# Mutating a minibinder against a DinB superfamily protein

Target, a DinB superfamily protein from Actinomycetes: MAGFTTVEQPAAGGSGTAHGIAGGLAWRPMERWGADLYGDPCRDCGFAWPRDPGAAVRRVEELPARFSDLLAGRDGRERHPELAWNPAGYVSHVTDNLRAWAERLAGARLAGAVAVTGYDQDLLARARRYNDIAPAAALWSLEGAVHAWARCVPAAIEEQVVLRHDTRGPQRAEDVARNNAHDGVHHLWDVRRILAHTDGHPRP

Starting binder, 81 residues: MEKIVTLSKEELLELLRTSMEDAYGFDYALNNNKMTKEEFKKYYKAKQEYKKLFYKAKKNGGKMSEKDFEKLLEIREALFK

The predicted pose of the binder on its target:
């Protein structure tokens, strides 16, 4: 499953936080994420990690138009044998990921709730039936999620909010924005691969 | 002896849908200004508890105490429908 937010497995020898244990210091590597995991630019989709968090915000704000343009005239239900979701399913994943991170940052800002845990995106995809969602509904939901995200995440960046992620360690709001922009661009790349495969293997 | 409820895979999937759903309350609070800061705090705290109970059950093969299951359903009815 190709998903930026599902790469929660720690890399060997990472820069994780040391956790004390009685009688000695135990070192537990934290999960790598972002450019540390994917490269800069991303080795797969070519996303260049912006130093300016405002650029990341603009990349997120562009996602509905970019997905809509990419899927114009398309069924939205095409499949690639190596990818788990159809294009509408990838739009739905980006939507759910944006909403989750926006809500986490709002929770820290408004409720003081800085501790967060990962979610199981594959289980969520099954629960929400990503491959059965109509593409127009998925795109509509993405627009709503980006609108909500844009109303709260820039404020979290300005206030320098930091989340405590249980497997990734500290997550600055500006890095959340960079990761969210990457997730969207990465899945535009996945959708392009699905469509290219479909064009190379016409159905009757 | 504490009574145990065992949730099927399908029941777990249905319950998960609400924790990561187009969460009406969050979108409502941010987009429609229908929720005070105090109402959002209560909503978000309840949603975090729901997620905690859900993933505890998922981790234990769908098993949870009857008390925890009743709490999870109470939160679901109040917040997600």
């Amino acid at each position: 499953m190709a998903g930026f937010t599902t790469v929660e497995q720690p890399a060997a020898g990472g820069s994780g936080t040391a956790h004390g244990i009685a009688g000695g210091l135990a070192w537990r590597p934290m999960e790598r994420w972002g450019a540390d995991l994917y490269g800069d630019p991303c080795r797969d989709c070519g996303f260049a990690w912006p130093r300016d968090p405002g650029a990341a915000v603009r990349r997120v704000e562009e996602l509905p138009a970019r997905f809509s343009d990419l899927l114009a005239g398309r069924d939205g239900r095409e499949r690639h044998p190596e990818l788990a979701w159809n294009p509408a399913g990838y739009v739905s994943h980006v939507t759910d990921n944006l909403r989750a991170w926006a809500e986490r940052l709002a929770g820290a800002r408004l409720a003081g709730a800085v501790a967060v845990t990962g979610y199981d995106q594959d289980l969520l995809a099954r629960a929400r039936r990503y491959n059965d969602i109509a593409p127009a509904a998925a795109l509509w939901s993405l627009e709503g999620a980006v609108h909500a995200w844009a109303r709260c995440v820039p404020a979290a960046i300005e206030e320098q909010v930091v989340l405590r992620h249980d497997t990734r360690g500290p997550q600055r709001a500006e890095d959340v924005a960079r990761n969210n922009a990457h997730d969207g661009v990465h899945h535009l790349w996945d959708v392009r691969r699905i469509l290219a495969h479909t064009d190379g293997h016409p159905r009757p | 002896m504490e009574k145990i409820v065992t949730l099927s895979k399908e029941e777990l999937l249905e319950l998960l849908r609400t924790s990561m759903e187009d969460a009406y309350g969050f979108d409502y609070a941010l987009n429609n200004n229908k929720m005070t800061k105090e109402e959002f705090k209560k909503y978000y705290k309840a949603k975090q508890e729901y997620k905690k109970l859900f993933y505890k059950a998922k981790k234990n093969g769908g098993k949870m105490s009857e008390k925890d299951f009743e709490k999870l359903l109470e939160i679901r009815e109040a917040l997600f429908k």

The site is mostly helical. On the target, charged R99, E103 and R104 lie near a nonpolar stretch of A106, G107, L110 and A111. Target L123, L124 and A127 form another greasy patch, while H147, A148, R151 and C152 and the loop residues from A113 to D120 complete the site. The binder meets this surface with helices 1 and 2.

However plausible they look, all structures and binding effects here are computed, not measured. Each variant is built on the current lead and compared with it. Mutations always belong to the binder, and residues numbered above 81 belong to the target.

## Variant 1: D22S, F26V, N31S, F40Y

In helix 1, D22 grazes target R99, F26 rests against R99 and E103, and N31 meets H147 and A148. F40 in helix 2 covers A106, G107 and L110. What follows from three smaller side chains and a hydroxyl added at position 40?

Prediction: Computed binding goes down, and the starting design remains the lead. The variant cannot be placed reliably, so its contacts are unknown. Lost bulk or a polar group on the nonpolar patch could be responsible.

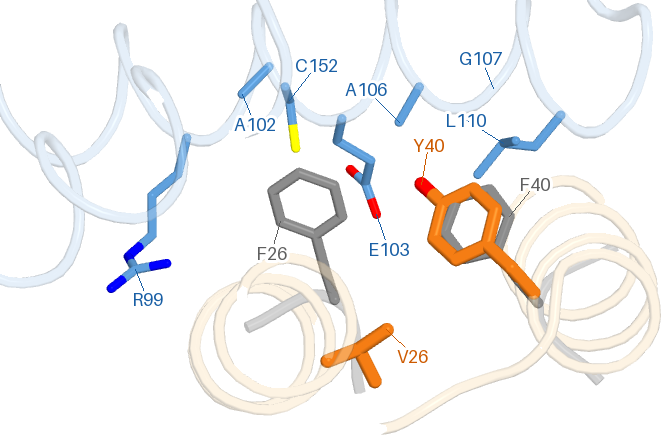
F40Y and F26V near target R99, E103, A106 and L110, with old side chains gray, new ones orange and target residues blue. Dashes in these pictures mark polar contacts in a single prediction; a bond that most other predictions lack is treated as absent in the text.

## Variant 2: Y24K, L30F, N31V

All three sit in helix 1. Y24 has no lasting partner, L30 touches target C152 and makes a backbone hydrogen bond to R151, and N31 lies against H147 and A148. How does the new trio compare?

Prediction: It is predicted to strengthen binding and becomes the current lead. F30 reaches L110, V31 contacts A148 and R151 and takes over the backbone bond, and K24 stays free. Binder K51 also gains a hydrogen bond to the G118 backbone. Better nonpolar contact at 30 and 31 is a plausible cause, though neither is tested alone.

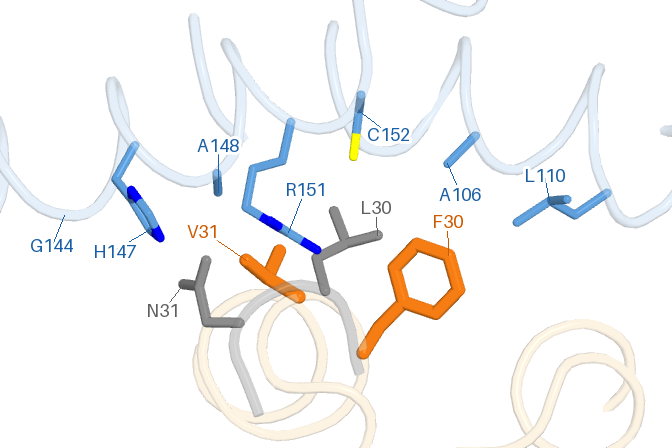
N31V and L30F beside target L110, H147, A148, R151 and C152.

## Variant 3: M20I, V31A, F40H, K45R

M20 in helix 1 spans target D96, L124 and R128, and V31 meets A148 and R151. In helix 2, F40 covers A106, G107 and L110, while K45 skims A111. Does the interface accept these replacements?

Prediction: The variant scores far below the lead, with no dependable bound structure. Three nonpolar contact residues change shape, size or polarity together, and any could account for the loss.

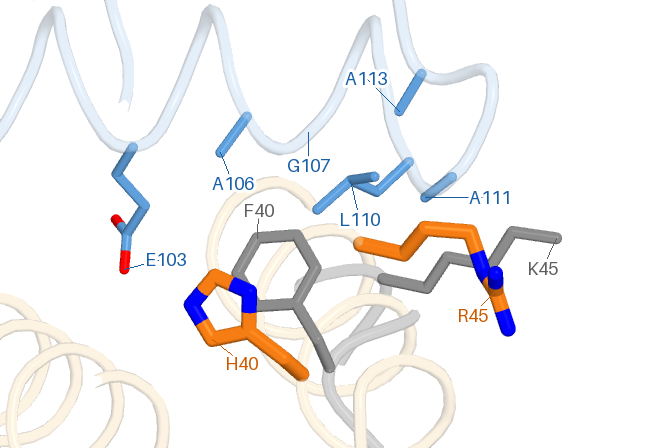
F40H and K45R, overlaid on the earlier design's pose, near target A106, G107, L110 and A111.

## Variant 4: D27M, K52R

D27 in helix 1 forms a salt bridge with target R99 and touches A148. K52 in helix 2 has no regular partner. What does trading the salt bridge for methionine do?

Prediction: The pair brings a predicted gain and is carried forward. M27 lies against E103, and R52 stays off the target. Binder F26 leaves E103, and K51 loses both a hydrogen bond to the T117 backbone and its closeness to the like-charged R104. An uncharged side chain may suit the neighborhood of acidic E103 better than aspartate does.

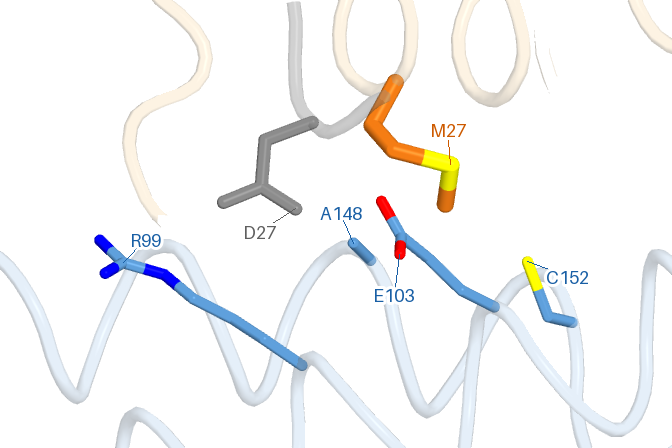
D27M among target R99, E103, A148 and C152.

## Variant 5: E2D, A23T

Neither E2, in a loop, nor A23, in helix 1, touches the target consistently. Do a shorter acid and an added threonine matter?

Prediction: Computed binding is essentially unchanged, and neither mutation is kept. D2 and T23 find no stable partner here, which fits the result.

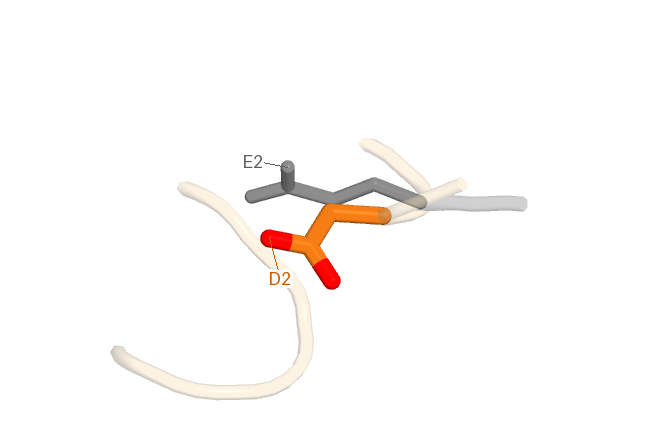
E2D, with no target residue close enough to be drawn.

## Variant 6: K37D, K45I, Q48R, K59R

These all lie in helix 2. K37 touches target L110, K45 and Q48 only brush A111 and A115 respectively, and K59 makes no lasting contact. Which way does binding move?

Prediction: Computed binding goes up, making this the current lead. R48 lies along A113 and hydrogen bonds to the A115 backbone, and binder F30 adds contact with C152. The other mutated positions keep their previous roles. Arginine's reach toward the target loop is the likeliest explanation, although it is not isolated.

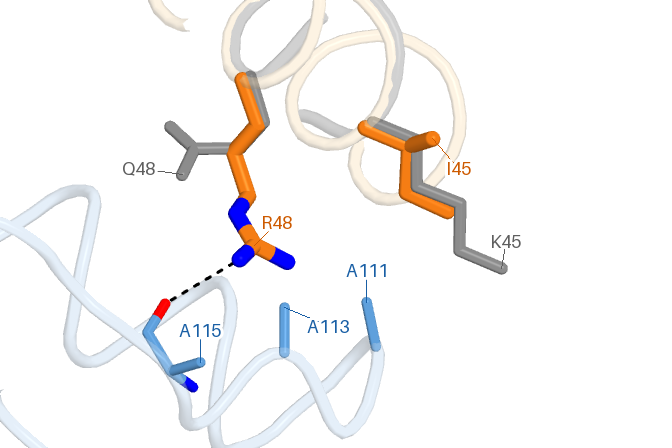
Q48R and K45I next to target A111, A113 and A115.

## Variant 7: R17A, K41W, Y44K

R17 in helix 1 touches target A127. In helix 2, K41 lies on L110 and A111, and Y44 stretches across E103, R104, G107 and A113. What happens when a ring arrives at 41 and leaves 44?

Prediction: The predicted loss is large, and no reliable placement emerges. Lysine probably cannot replace tyrosine's broad face over G107, and tryptophan may crowd position 41.

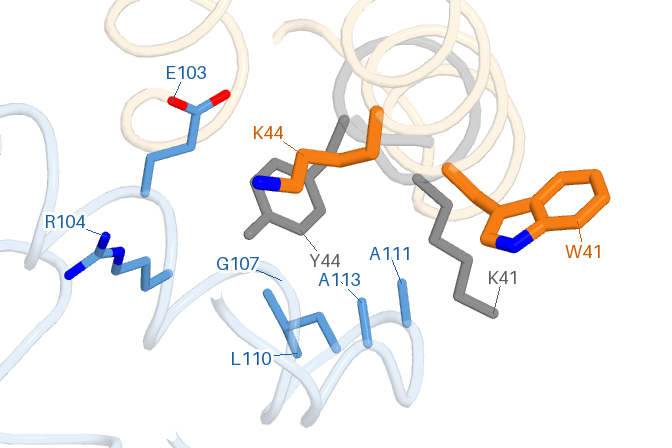
Y44K and K41W by target E103, R104, G107, L110 and A111.

## Variant 8: F40L, Y43P, R48P

Along helix 2, F40 contacts target A106 and L110, Y43 hydrogen bonds to E103, and R48 holds the loop at A113 and A115. How do a leucine and two prolines fare?

Prediction: They are predicted to weaken binding sharply, and the bound arrangement is uncertain. Proline lacks the backbone NH that a helix relies on, so helix 2 may distort as well as lose side-chain hydrogen bonds.

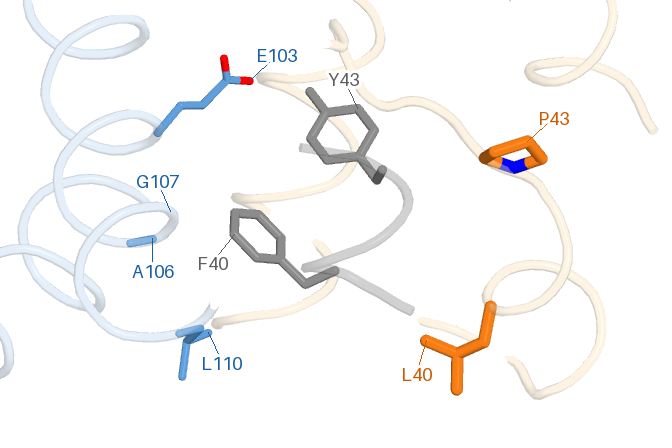
F40L and Y43P, overlaid on the earlier design's pose, near target E103, A106, G107 and L110.

## Variant 9: E21D, V31P, K41H, Y44R

In helix 1, E21 grazes target R128 and V31 contacts A148 and R151. In helix 2, K41 meets L110 and A111, and Y44 covers E103, R104, G107 and A113. What is the combined effect?

Prediction: Computed binding falls steeply, with no trustworthy complex to inspect. Arginine, like lysine, may be a poor substitute for the ring at 44, but proline at 31 and the repeated loss of K41 are also suspects.

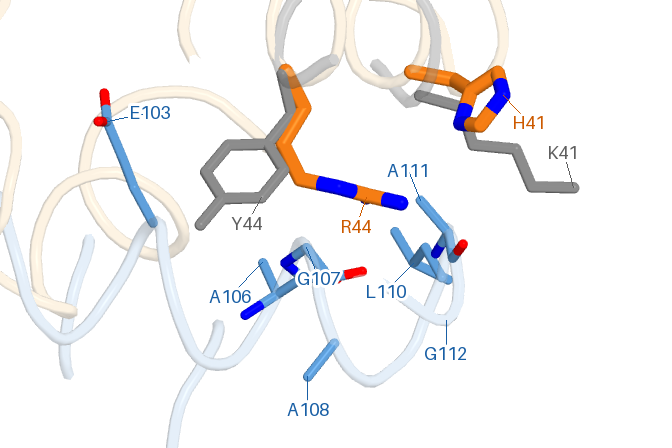
Y44R and K41H, overlaid on the earlier design's pose, near target E103, G107, L110 and A111.

## Variant 10: L16Q, E21D, F30H, R48Q

In helix 1, L16 sits on target L123, L124 and A127, E21 is at the edge of R128, and F30 touches L110 and C152. R48 in helix 2 engages A113 and A115. Can polar residues fill these roles?

Prediction: This variant scores well below the lead. The binder shifts, with Q16 still on the greasy patch, H30 keeping only L110, and Q48 losing the loop hydrogen bond. D21 gains a salt bridge with R128, and binder M27, N32 and Y55 find new partners. These gains apparently fail to offset polar groups on nonpolar surfaces and a looser hold on the loop.

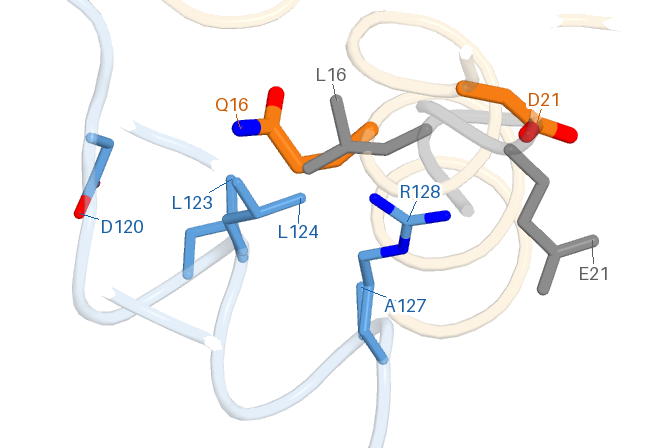
L16Q and E21D facing target L123, L124, A127 and R128.

## Variant 11: L13F, E21Y, Y43I, F54L

L13 in helix 1 contacts target L123, R126 and A127, while E21 skims R128. In helix 2, Y43 hydrogen bonds to E103 and F54 touches L123. What comes of moving aromatic bulk from helix 2 to helix 1?

Prediction: A large predicted loss follows. F13 keeps only L123, Y21 still just skims R128, and I43 and L54 lose touch with the target. Binder L16 leaves L124 and A127, suggesting that the larger F13 props helix 1 away from the patch.

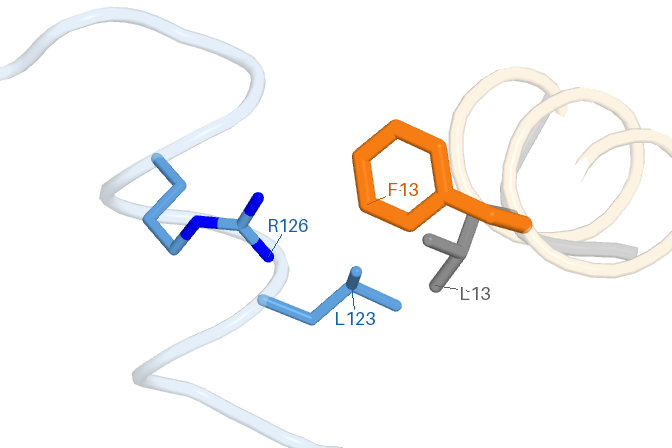
L13F near target L123 and R126, with the old binder overlaid on the new pose.

## Variant 12: R17L, F30Y, D37E, K58R

In helix 1, R17 touches target A127 and F30 meets L110 and C152. In helix 2, D37 contacts L110 and K58 contacts L123. How do these mostly conservative mutations perform?

Prediction: Computed binding drops substantially. Yet L17 adds R128, Y30 hydrogen bonds to R109, R58 forms a salt bridge with D120, and E37 stays on L110. Y30 does lose C152, and binder L13 loses R126, but the contacts do not clearly explain so large a drop.

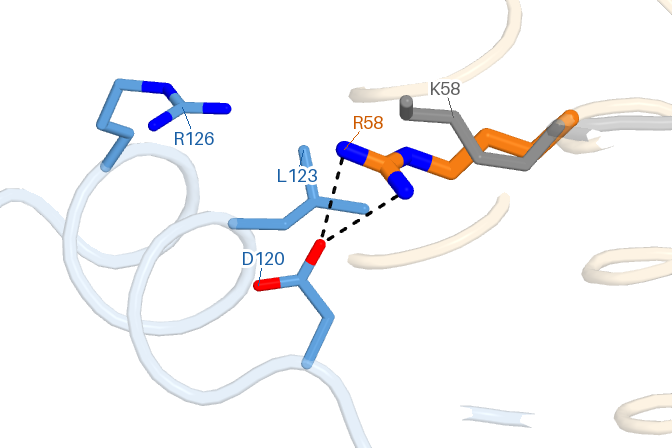
K58R beside target D120, L123 and R126.

## Variant 13: T18A, A23T, K71R

T18 and A23 in helix 1 and K71 in helix 3 all lack a regular target partner. What does A23T do in this new company?

Prediction: The variant scores above the current lead and replaces it. T23 now touches R99 and E103 and hydrogen bonds to E103, while A18 and R71 remain free. Binder M20 picks up D96 and R128 and K24 reaches R99, though K47 loses some contact with E103. Since A23T made no contact in variant 5, any benefit probably depends on the surrounding mutations.

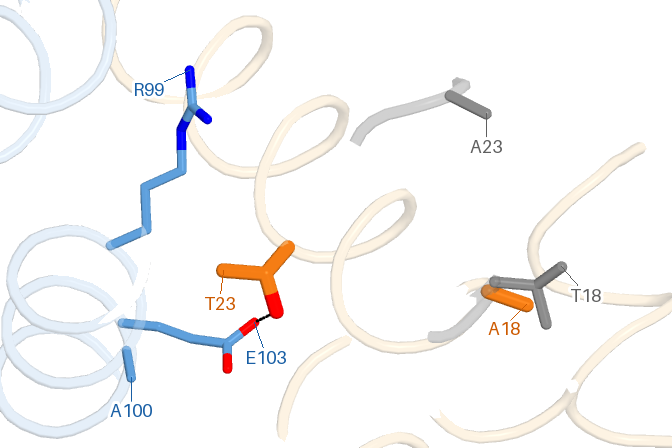
A23T and T18A with target R99, A100 and E103, the old binder overlaid on the new pose.

## Variant 14: M20L, F40M, R59Y

M20 in helix 1 reaches target D96, L124 and R128. In helix 2, F40 rests on A106 and L110, and R59 is unpartnered. Are the nonpolar side chains interchangeable?

Prediction: The set is predicted to weaken binding greatly. L20 loses D96, M40 makes no lasting contact, and binder T23 parts from R99 and E103. New contacts, including Y59 with target P10, seem not to compensate. Methionine's reach at 20 and phenylalanine's shape at 40 may both matter.

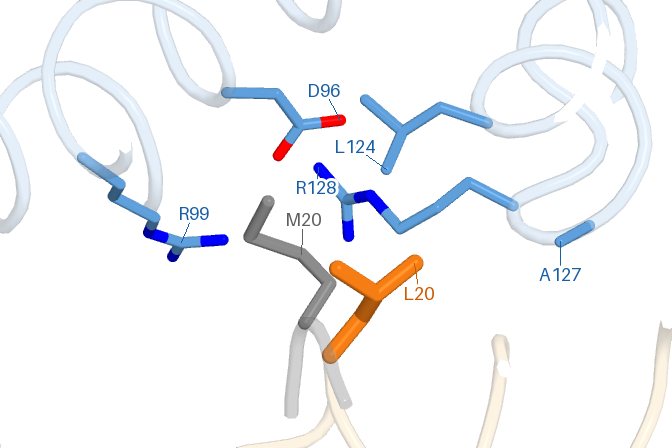
M20L among target D96, R99, L124, A127 and R128.

## Variant 15: V31N, R48Q, K51T, I75L

V31 in helix 1 meets target A148 and R151. In helix 2, R48 engages A113 and A115, and K51 forms a salt bridge with E103 while lying near the like-charged R104. I75 in helix 3 is off the interface. What results from restoring the original residues at 31 and 48 alongside two other mutations?

Prediction: Computed binding goes down markedly. N31 trades R151 for H147, Q48 keeps the A115 hydrogen bond but loses A113, and neither T51 nor L75 holds the target. Binder M27 and D37 also lose their partners. Removing the repulsion near R104 apparently does not repay these losses.

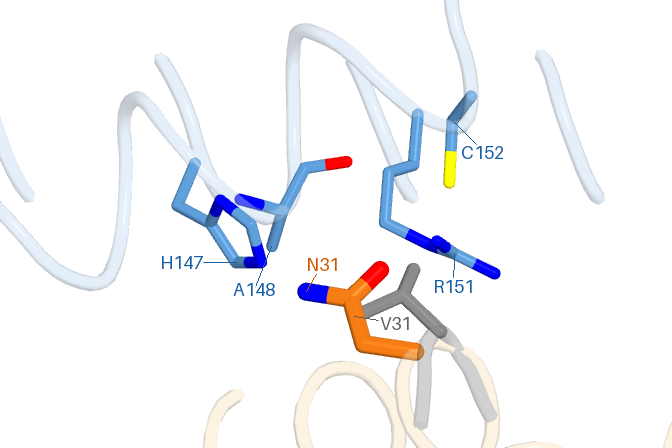
V31N beside target H147, A148, R151 and C152.

## The final design

The best design overall is variant 13, which also carries the mutations of variants 2, 4 and 6. Its predicted binding is far above that of the start, and its interface is modelled with confidence.

Final sequence: MEKIVTLSKEELLELLRASMEDTKGFMYAFVNNKMTDEEFKKYYIAKREYKRLFYKAKRNGGKMSEKDFERLLEIREALFK

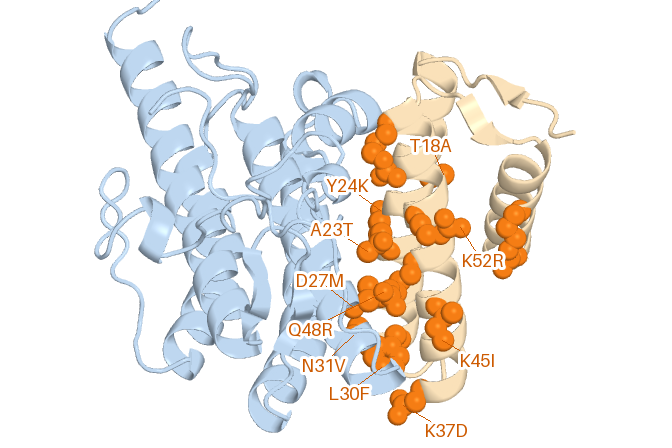
The final complex, with the target pale blue, the binder pale orange and side chains that differ from the start as orange spheres.

## What this target wants from a binder

Because mutations come in groups, these preferences are inferences. The predictions favor nonpolar coverage of both greasy patches: binder L13, L16, M20 and F54 around target L123, L124 and A127, and F30 and F40 around L110. Every variant that replaces F40 scores lower. The ring of Y44 suits the surface at G107, and a compact valine at 31 suits A148 and R151.

Around target E103, the predictions favor methionine at 27, hydrogen-bonding side chains at 23 and 43, and lysines at 47 and 51. A long arginine at 48 reaches the loop at A113 and A115.

They disfavor prolines in the interface helices, polar replacements at 16, 30 and 40, extra bulk at 13, and basic residues in place of Y44. A new salt bridge or hydrogen bond does not guarantee a predicted gain, especially when nonpolar contact is lost along the way.